Target: DUF6810 domain-containing protein, from Bacteria: MRKIITLFVFTILLSSCASEPEFIPIEKITEADKNYTIEDFKEIKFKQATQYDTRDLPGAISAYYGFIKNDQGKPNDYEIRFYESHISAVENGKKYAENISGENGCIKKQCSFFLENLKHRQKISEPSNVAGGAGNGIPIPKYQAYVIYGNFILLCPGYNENEALKSCTIIVKSLS
Starting design, an antibody Fv numbered sequentially along each chain: VH: EVQLVESGGGLVQPGGSLRLSCAASGFTFRDYIMVWVRQAPGKGLEWVAFIRVFGNITYYADTMKGRFTISRDNSKNTLYLQMNSLRAEDTAVYYCTRYNVIRSNDQVWGQGTLVTVSS VL: DIQMTQSPSSLSASVGDRVTITCSASSSVYYVYWYQQKPGKSPKPWIYRTSKLQSGVPSRFSGSGSGTDFTLTISSLQPEDFATYYCQHYYRRPYTFGQGTKVEIK

Computed backbone of the complex, before any changes:
Amino acid sequence: MRKIITLFVFTILLSSCASEPEFIPIEKITEADKNYTIEDFKEIKFKQATQYDTRDLPGAISAYYGFIKNDQGKPNDYEIRFYESHISAVENGKKYAENISGENGCIKKQCSFFLENLKHRQKISEPSNVAGGAGNGIPIPKYQAYVIYGNFILLCPGYNENEALKSCTIIVKSLS
Amino acid sequence: EVQLVESGGGLVQPGGSLRLSCAASGFTFRDYIMVWVRQAPGKGLEWVAFIRVFGNITYYADTMKGRFTISRDNSKNTLYLQMNSLRAEDTAVYYCTRYNVIRSNDQVWGQGTLVTVSS
Amino acid sequence: DIQMTQSPSSLSASVGDRVTITCSASSSVYYVYWYQQKPGKSPKPWIYRTSKLQSGVPSRFSGSGSGTDFTLTISSLQPEDFATYYCQHYYRRPYTFGQGTKVEIK
Repeated sequence: MRKIITLFVFTILLSSCASEPEFIPIEKITEADKNYTIEDFKEIKFKQATQYDTRDLPGAISAYYGFIKNDQGKPNDYEIRFYESHISAVENGKKYAENISGENGCIKKQCSFFLENLKHRQKISEPSNVAGGAGNGIPIPKYQAYVIYGNFILLCPGYNENEALKSCTIIVKSLS
Repeated sequence: EVQLVESGGGLVQPGGSLRLSCAASGFTFRDYIMVWVRQAPGKGLEWVAFIRVFGNITYYADTMKGRFTISRDNSKNTLYLQMNSLRAEDTAVYYCTRYNVIRSNDQVWGQGTLVTVSS
Repeated sequence: DIQMTQSPSSLSASVGDRVTITCSASSSVYYVYWYQQKPGKSPKPWIYRTSKLQSGVPSRFSGSGSGTDFTLTISSLQPEDFATYYCQHYYRRPYTFGQGTKVEIK
């Protein structure tokens, strides 16, 4: 009688020891084995909204704006820039990703490398308690981080760099 | 510590079916692309199929397309290969492998399971 | 599809010899992977991204190449290096292997 109760308690305690693995984001610049194209992103349900002219993206073969739903069904916006190689993505594309993304990104004509499509690269900052409510937002960079993975640069949305890098990492992990 | 253990191989007649399993341990199974590779006796390695991390997105070599189905059960840490309409040329050792898109040095192979298709 | 062609298909060499195995892709790839397989065993990842040794691989092994032409070199062949070596690309699907090179020790 008494020994059966002890066994059940021990079994219950063992089943509660599981924990989730910690999320580790990828490095911002990472080599890849595969040559990627827009078709790889369409295979993971990228919905293309726009294909950009690359005349203001030196070295880029093509560039796309669109969205991918997260695991909760919410669409997140991404910009994808393709290069002929990893070396080209790093040497030609890194500064153009840095210019338009993150806390120090520029979305204004006076410091932006981009004369066109700045609206696609902006979001309105979260609401504030200022008078009128309509003054709650200013334009800020939509993309809070980028990654250079193999032959592409991916610009990712988020509240801050850490969240945006998590978003980038999830997308890169889903590519084959 | 990381292990992949294949099972379910055996002798089967042409036109028959088998389901292979690959039990994974020592890593977070749901975070990896899983791959089947086969090797006919005395022959080289042949890529068969893989299944992505998210969704049920799968790819097959042309010679297996329509006959083989790769699947995974993340709750059981198990990869499957359902093989239908088996032919003599499907006789091989079938290996389970994992692949990490981010880290290319992170491959692990199982020991393989032998499938023999013979009258 | 990208075909990977290895040369030679087999070779015999003495302990201490320098051995070179080649792998040619039918079109350009970024990297190749090399695998060592001993009889009755599963393939082992050996060299990744053309030139980087997997953990535990002896330093007498090296890999090189770019574009379509890649090599695996054993600087001083040892008895434990008896195996079949395979190359593979991950450039685009299908991720094909070379047919293998069997290395035999005299």
Every structure and every outcome below is computed, with binding effects predicted from model-built interfaces rather than measured.

Q: Take the starting design as the working design. Is predicted binding to the target preserved, improved or reduced following the change of heavy-chain asparagine 56 to tyrosine?

A: Reduced, and by a large margin in the prediction; the working design stays as it is. Asn56 sits in CDR-H2 and has no steady contact with the target, so there is no lost interaction to blame. The modelled complex with Tyr56 never settles into a reliable arrangement, which leaves no new contacts to read either. Tyrosine is much bulkier than asparagine, and that may be hard to accommodate here, but the contacts themselves don't explain the result.

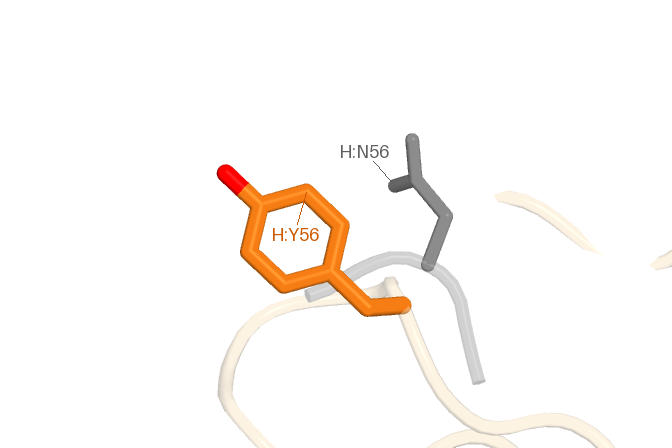
Heavy-chain asparagine 56 to tyrosine, with the old side chain in gray and the new one in orange on the earlier design's pose; target residues would be blue, but none is close enough to be drawn. Throughout, dashed lines are the polar contacts of just the one model drawn; only those that persist from model to model count as bonds in the text.

Q: Now two changes together: heavy-chain arginine 30 to methionine and light-chain arginine 49 to leucine. Is this variant a predicted improvement over the working design?

A: No, it's a large step backward in the prediction, and the working design is kept. Heavy-chain Arg30, in CDR-H1, has only marginal contact with the target's Pro21. Light-chain Arg49, in CDR-L2, does far more: it forms salt bridges with the target's Glu31 and Asp33, and its side chain hydrogen-bonds to the backbone of Glu31. Leucine carries no charge and can't replace those salt bridges, which is a plausible reason for the drop. The two changes arrive together, though, so neither is proven responsible, and the variant's own interface is not modelled reliably.

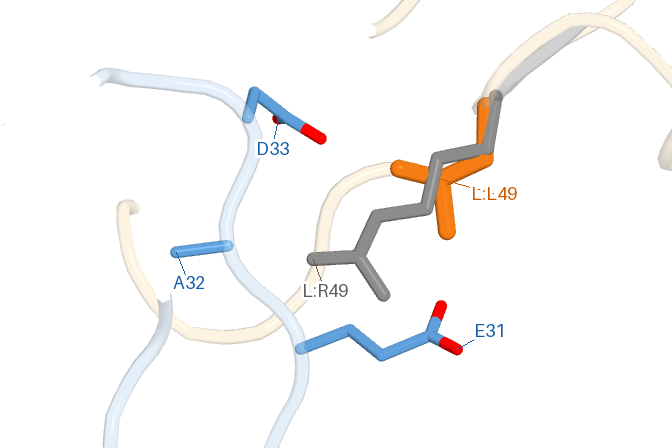
Light-chain arginine 49 to leucine, laid onto the earlier design's pose beside the target's Glu31, Ala32 and Asp33.

Q: How would you characterise the predicted impact of changing heavy-chain arginine 52 to tyrosine and light-chain tyrosine 31 to asparagine on the bound state?

A: The bound state is strongly destabilised, according to the prediction, and the working design stands. In CDR-H2, Arg52 pairs with the target's Glu43 and hydrogen-bonds to Ser176, although it also sits near the positive charge of Lys34. In CDR-L1, Tyr31 hydrogen-bonds to the target's Glu31 and rests against Asp33. Asparagine is still polar but lacks the aromatic ring, so lost contact surface at light-chain position 31 may contribute. The pair can't be separated, and no dependable new contacts emerge from the model.

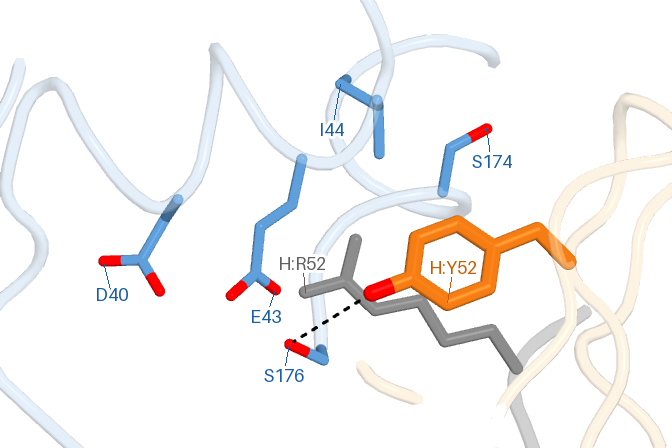
Heavy-chain arginine 52 to tyrosine, near the target's Asp40, Glu43, Ile44, Ser174 and Ser176.

Q: Where does the variant with heavy-chain aspartate 31 to tryptophan and light-chain tyrosine 91 to asparagine land relative to the working design?

A: Below it, by a clear predicted margin, so neither change is carried forward. Heavy-chain Asp31, in CDR-H1, lies at the edge of contact with the target's Lys173. Light-chain Tyr91, in CDR-L3, rests on the target's Asn35 and shares a backbone-to-backbone hydrogen bond with it. Tryptophan gives up a negative charge near a lysine, while asparagine offers less surface than tyrosine; either loss could matter. The joint result doesn't say which, and the modelled interface is too uncertain to show what replaces them.

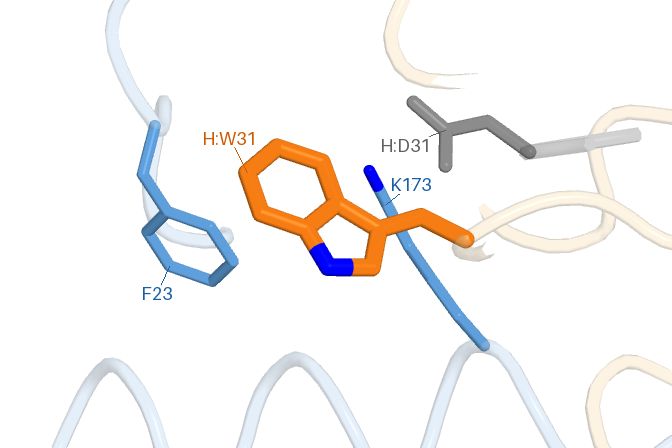
Heavy-chain aspartate 31 to tryptophan, near the target's Phe23 and Lys173.

Q: Would you expect heavy-chain phenylalanine 54 to tyrosine, combined with light-chain tyrosine 31 to serine, to destabilise the binder–target complex?

A: Yes, the complex is likely destabilised, with a plainly worse prediction; the working design remains. Phe54, in CDR-H2, lies against the target's Ile170 and Ser174. Tyrosine keeps the ring but adds a polar hydroxyl. Light-chain Tyr31 gives up its whole ring on becoming serine, and with it the surface that meets the target's Asp33. That loss of size may be part of the problem, but the two effects remain tangled, and the variant has no trustworthy modelled contacts.

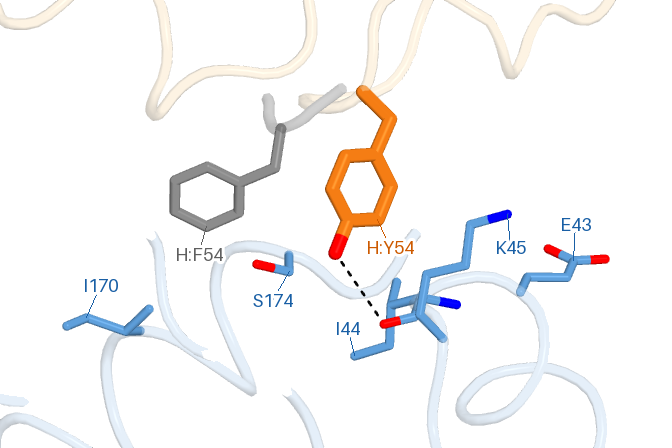
Heavy-chain phenylalanine 54 to tyrosine, near the target's Glu43, Ile44, Lys45, Ile170 and Ser174.

Q: Is predicted binding preserved, improved or reduced following the single change of light-chain tyrosine 30 to histidine?

A: Improved, clearly though not dramatically, in the prediction. This variant becomes the working design. In CDR-L1, Tyr30 touches the target's Lys34 and Asn35, and hydrogen-bonds to Asn35 and to the backbone of Glu84. His30 instead hydrogen-bonds through its side chain to the backbone of Ala32, Asp33 and Lys34, while lying against Asp33, Lys34 and Asn35. A smaller, polar ring seems to suit this loop. Elsewhere, heavy-chain Val101 gains contact with the target's Val172 and Lys173, while light-chain Arg49 loses its salt bridge with Glu31 but keeps the one with Asp33.

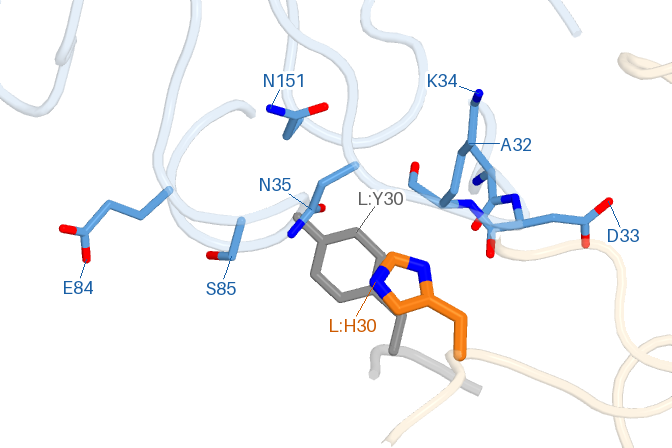
Light-chain tyrosine 30 to histidine, near the target's Ala32, Asp33, Lys34, Asn35, Glu84, Ser85 and Asn151.

Q: Is the variant with heavy-chain serine 104 to lysine and light-chain tyrosine 91 to aspartate a predicted improvement over the working design?

A: No, it's a step backward, and a plain one in the prediction, so the working design still carries His30 alone. In CDR-H3, Ser104 only grazes the target's Asp33; Lys104 lies against Asp33 and hydrogen-bonds to Tyr149. Those are real gains on paper. Against them, Tyr91 loses its contact with Lys34, since Asp91 makes only slight contact, and light-chain His30 loses its hydrogen bonds to the backbone of Ala32 and Lys34. The new lysine contacts may not repay these losses, but the pairing leaves each change's share unknown.

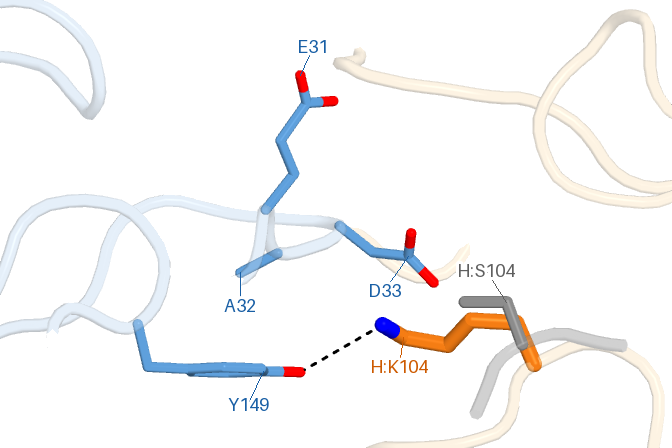
Heavy-chain serine 104 to lysine, near the target's Glu31, Ala32, Asp33 and Tyr149.

Q: How would you characterise the predicted impact of heavy-chain arginine 52 to phenylalanine plus light-chain arginine 93 to proline on the bound state?

A: The bound state is strongly destabilised in the prediction, and both changes are dropped. In the working design, heavy-chain Arg52 and light-chain Arg93, the latter in CDR-L3, both form salt bridges with the target's Glu43 and hydrogen bonds to Ser176. Arg52 also lies against Ile44. Phenylalanine and proline are uncharged, so Glu43 loses both positive partners at once, a likely contributor. The model offers no reliable replacement contacts and can't apportion the damage.

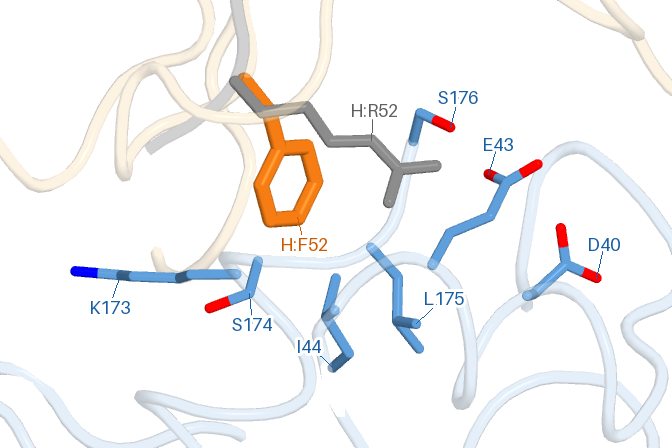
Heavy-chain arginine 52 to phenylalanine, laid onto the earlier design's pose near the target's Asp40, Glu43, Ile44, Lys173, Ser174, Leu175 and Ser176.

Q: Where does the variant with light-chain tyrosine 33 to phenylalanine and light-chain tyrosine 95 to glutamate land relative to the working design?

A: Far below it in the prediction, so the working design is unchanged. Tyr33, in CDR-L1, hydrogen-bonds to the target's Asp33 and lies against it. Phenylalanine keeps the ring but has no hydroxyl, so it can't make that side-chain hydrogen bond, which may explain some of the loss. Tyr95, in CDR-L3, has only light contact with the target's Lys34 and Ser176. A glutamate near a lysine might look attractive, so the contacts give no clear case against it, and its share of the result stays open.

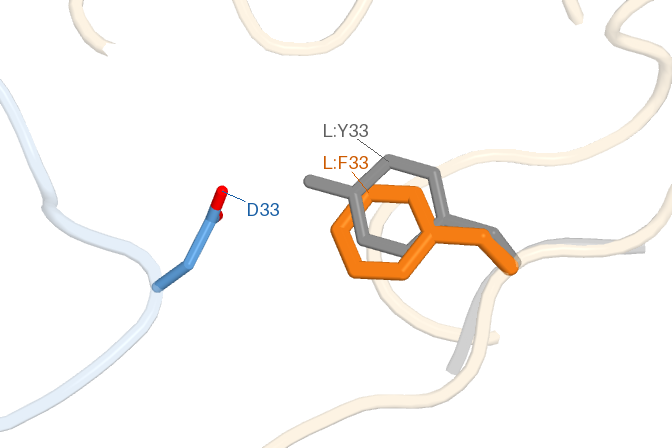
Light-chain tyrosine 33 to phenylalanine, near the target's Asp33.

Q: Would you expect light-chain tyrosine 31 to methionine, on its own, to destabilise the binder–target complex?

A: Yes, the complex is likely destabilised, and heavily so in the prediction; Tyr31 stays. This time nothing else changes, so the result belongs to this position. Tyr31 hydrogen-bonds to the target's Glu31 and makes close contact with Asp33. Methionine has a fair amount of bulk but neither a hydroxyl nor an aromatic ring, and it probably can't serve the two acidic residues in the same way. Its modelled interface is not dependable.

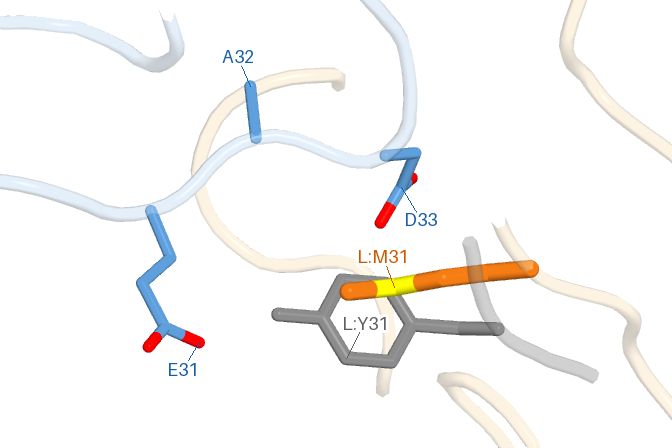
Light-chain tyrosine 31 to methionine, near the target's Glu31, Ala32 and Asp33.

Q: Is predicted binding preserved, improved or reduced following heavy-chain phenylalanine 54 to lysine with light-chain arginine 93 to tyrosine?

A: Reduced, by a large predicted margin, and the working design holds. Phe54 covers the target's Ile170 and Ser174; lysine brings a charge to a spot where a hydrophobic ring had been. Arg93 holds a salt bridge with Glu43 and a hydrogen bond to Ser176, and tyrosine can't supply the positive charge. Either mismatch could plausibly hurt. Because they come together and the model finds no stable arrangement, the blame can't be divided.

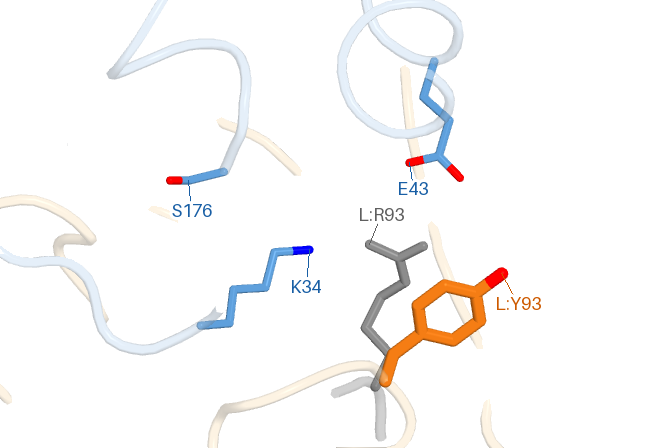
Light-chain arginine 93 to tyrosine, near the target's Lys34, Glu43 and Ser176.

Q: Is the variant with heavy-chain arginine 52 to phenylalanine and light-chain tyrosine 31 to arginine a predicted improvement over the working design?

A: No, it's a large step backward in the prediction, and nothing is carried forward. Arginine at light-chain position 31 might seem a good match for the target's Glu31 and Asp33, since opposite charges attract. Yet charge may not make up for losing the tyrosine ring, which fits the methionine result at the same site. Arg52 meanwhile gives up its polar contacts with Glu43 and Ser176 for a greasy ring. The two effects can't be disentangled, and no new contacts can be trusted.

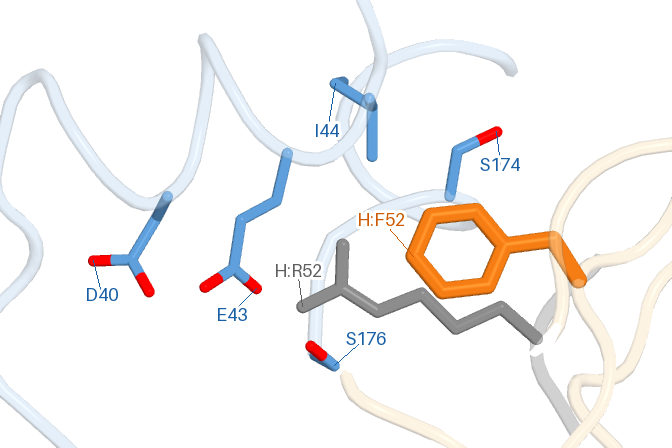
Heavy-chain arginine 52 to phenylalanine, near the target's Asp40, Glu43, Ile44, Ser174 and Ser176.

Q: How would you characterise the predicted impact of two heavy-chain changes, isoleucine 57 to leucine and tyrosine 99 to arginine, on the bound state?

A: The bound state is stabilised, by a clear step in the prediction, and this variant becomes the working design. In CDR-H2, Ile57 has only slight contact with the target's Glu43, while Leu57 lies against Ile44. In CDR-H3, Tyr99 hydrogen-bonds to Asp33, and Arg99 replaces that with a salt bridge to the same residue. Matching a positive charge to an acidic residue is a sensible explanation, but the leucine may contribute too; they are not tested apart.

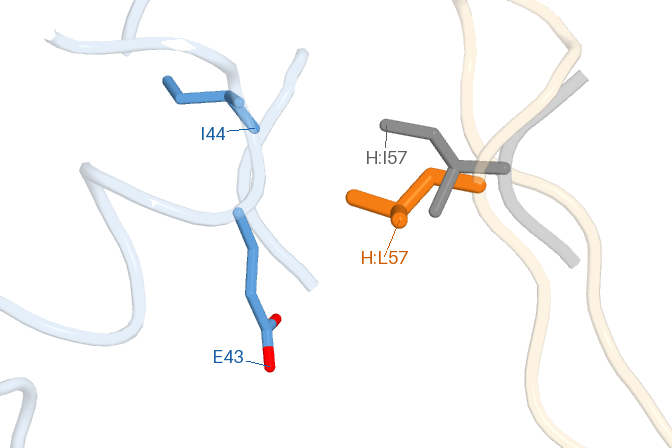
Heavy-chain isoleucine 57 to leucine, near the target's Glu43 and Ile44.

Q: Where does the variant with heavy-chain phenylalanine 54 to leucine and light-chain tyrosine 95 to lysine land relative to the working design?

A: Far below it in the prediction, so Phe54 and Tyr95 both remain. Leucine is hydrophobic, like phenylalanine, but has no flat aromatic ring to set against the target's Ile170 and Ser174. Lysine at light-chain position 95 puts a positive charge near the target's Lys34, where repulsion is plausible. Either could weaken the complex; the joint test doesn't decide, and the variant's modelled pose is unreliable.

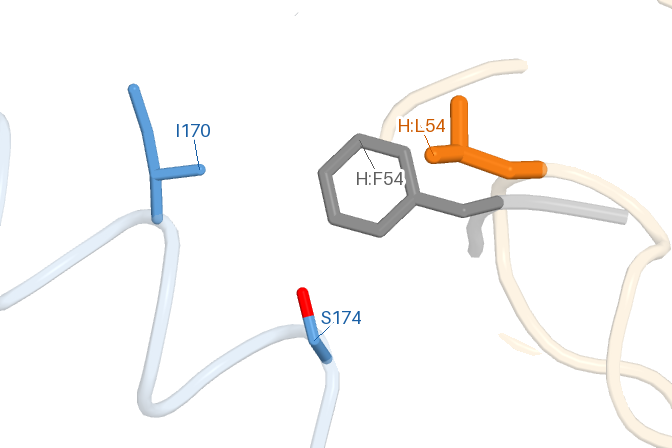
Heavy-chain phenylalanine 54 to leucine, laid onto the earlier design's pose near the target's Ile170 and Ser174.

Q: Would you expect heavy-chain arginine 52 to asparagine, with heavy-chain serine 104 to proline, to destabilise the binder–target complex?

A: No, the complex is likely stabilised, and by a large margin in the prediction; both changes are carried forward. Arg52 gives up its salt bridge with Glu43, its contact with Ile44 and its hydrogen bond to Ser176. Asn52 makes a side-chain hydrogen bond to the backbone of Ser174 instead. Pro104 has no steady target contact, whereas Ser104 only grazed Asp33. Nearby, heavy-chain Ile102 gains contact with Tyr149. A small polar residue may fit position 52 better than a long charged one, but the proline's part is unresolved, and the contacts alone don't account for so large a gain.

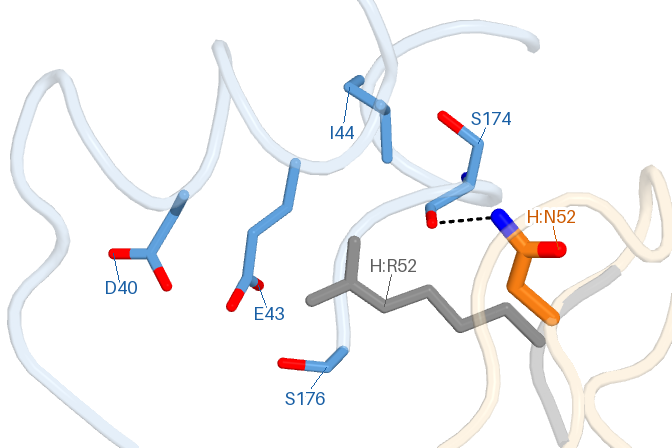
Heavy-chain arginine 52 to asparagine, near the target's Asp40, Glu43, Ile44, Ser174 and Ser176.

The best predicted design is this last variant, which combines light-chain His30 with heavy-chain Asn52, Leu57, Arg99 and Pro104: VH: EVQLVESGGGLVQPGGSLRLSCAASGFTFRDYIMVWVRQAPGKGLEWVAFINVFGNLTYYADTMKGRFTISRDNSKNTLYLQMNSLRAEDTAVYYCTRRNVIRPNDQVWGQGTLVTVSS VL: DIQMTQSPSSLSASVGDRVTITCSASSSVHYVYWYQQKPGKSPKPWIYRTSKLQSGVPSRFSGSGSGTDFTLTISSLQPEDFATYYCQHYYRRPYTFGQGTKVEIK

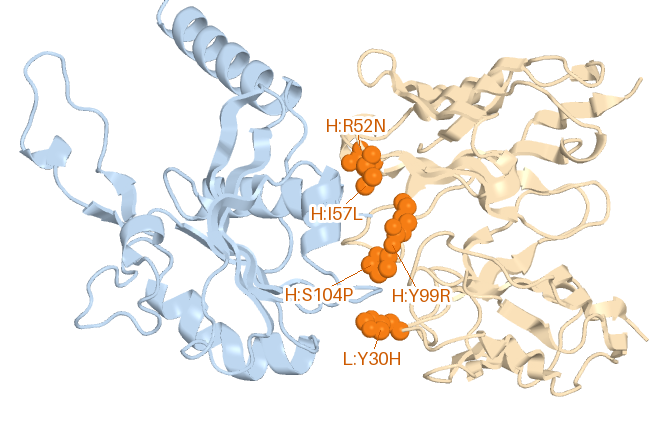
The whole final complex, with the target in pale blue, the binder in pale orange, and the side chains that differ from the start as orange spheres.

What does this target want from a binder? The predictions favor answering its acidic loop, Glu31 and Asp33, with a mix of positive charge and tyrosine. Heavy-chain Arg99 and light-chain Arg49 both pair with Asp33, while light-chain Tyr31 and Tyr33 add hydrogen bonds and ring contact. Tyr31 has the firmest support: methionine fails there alone, and asparagine, serine and arginine fail in combinations. Light-chain position 30 favors histidine, whose side chain reaches the loop's backbone.

Around Glu43, light-chain Arg93 is worth keeping for its salt bridge, though its replacements were tested only alongside other changes. Heavy-chain position 52 appears to favor small, polar asparagine; tyrosine and phenylalanine fare badly there, again always in company. Heavy-chain Phe54 is best left as phenylalanine against Ile170 and Ser174, since tyrosine, lysine and leucine all appear in losing pairs. Heavy-chain Val101 and Ile102 provide hydrophobic contact near Tyr149, Val172 and Lys173, but are never varied here.

The predictions advise against a bulky tyrosine at heavy-chain position 56, and give no support for glutamate or lysine at light-chain position 95. They also carry a broader caution: a new contact or a matching charge is not enough if it costs the contacts around it.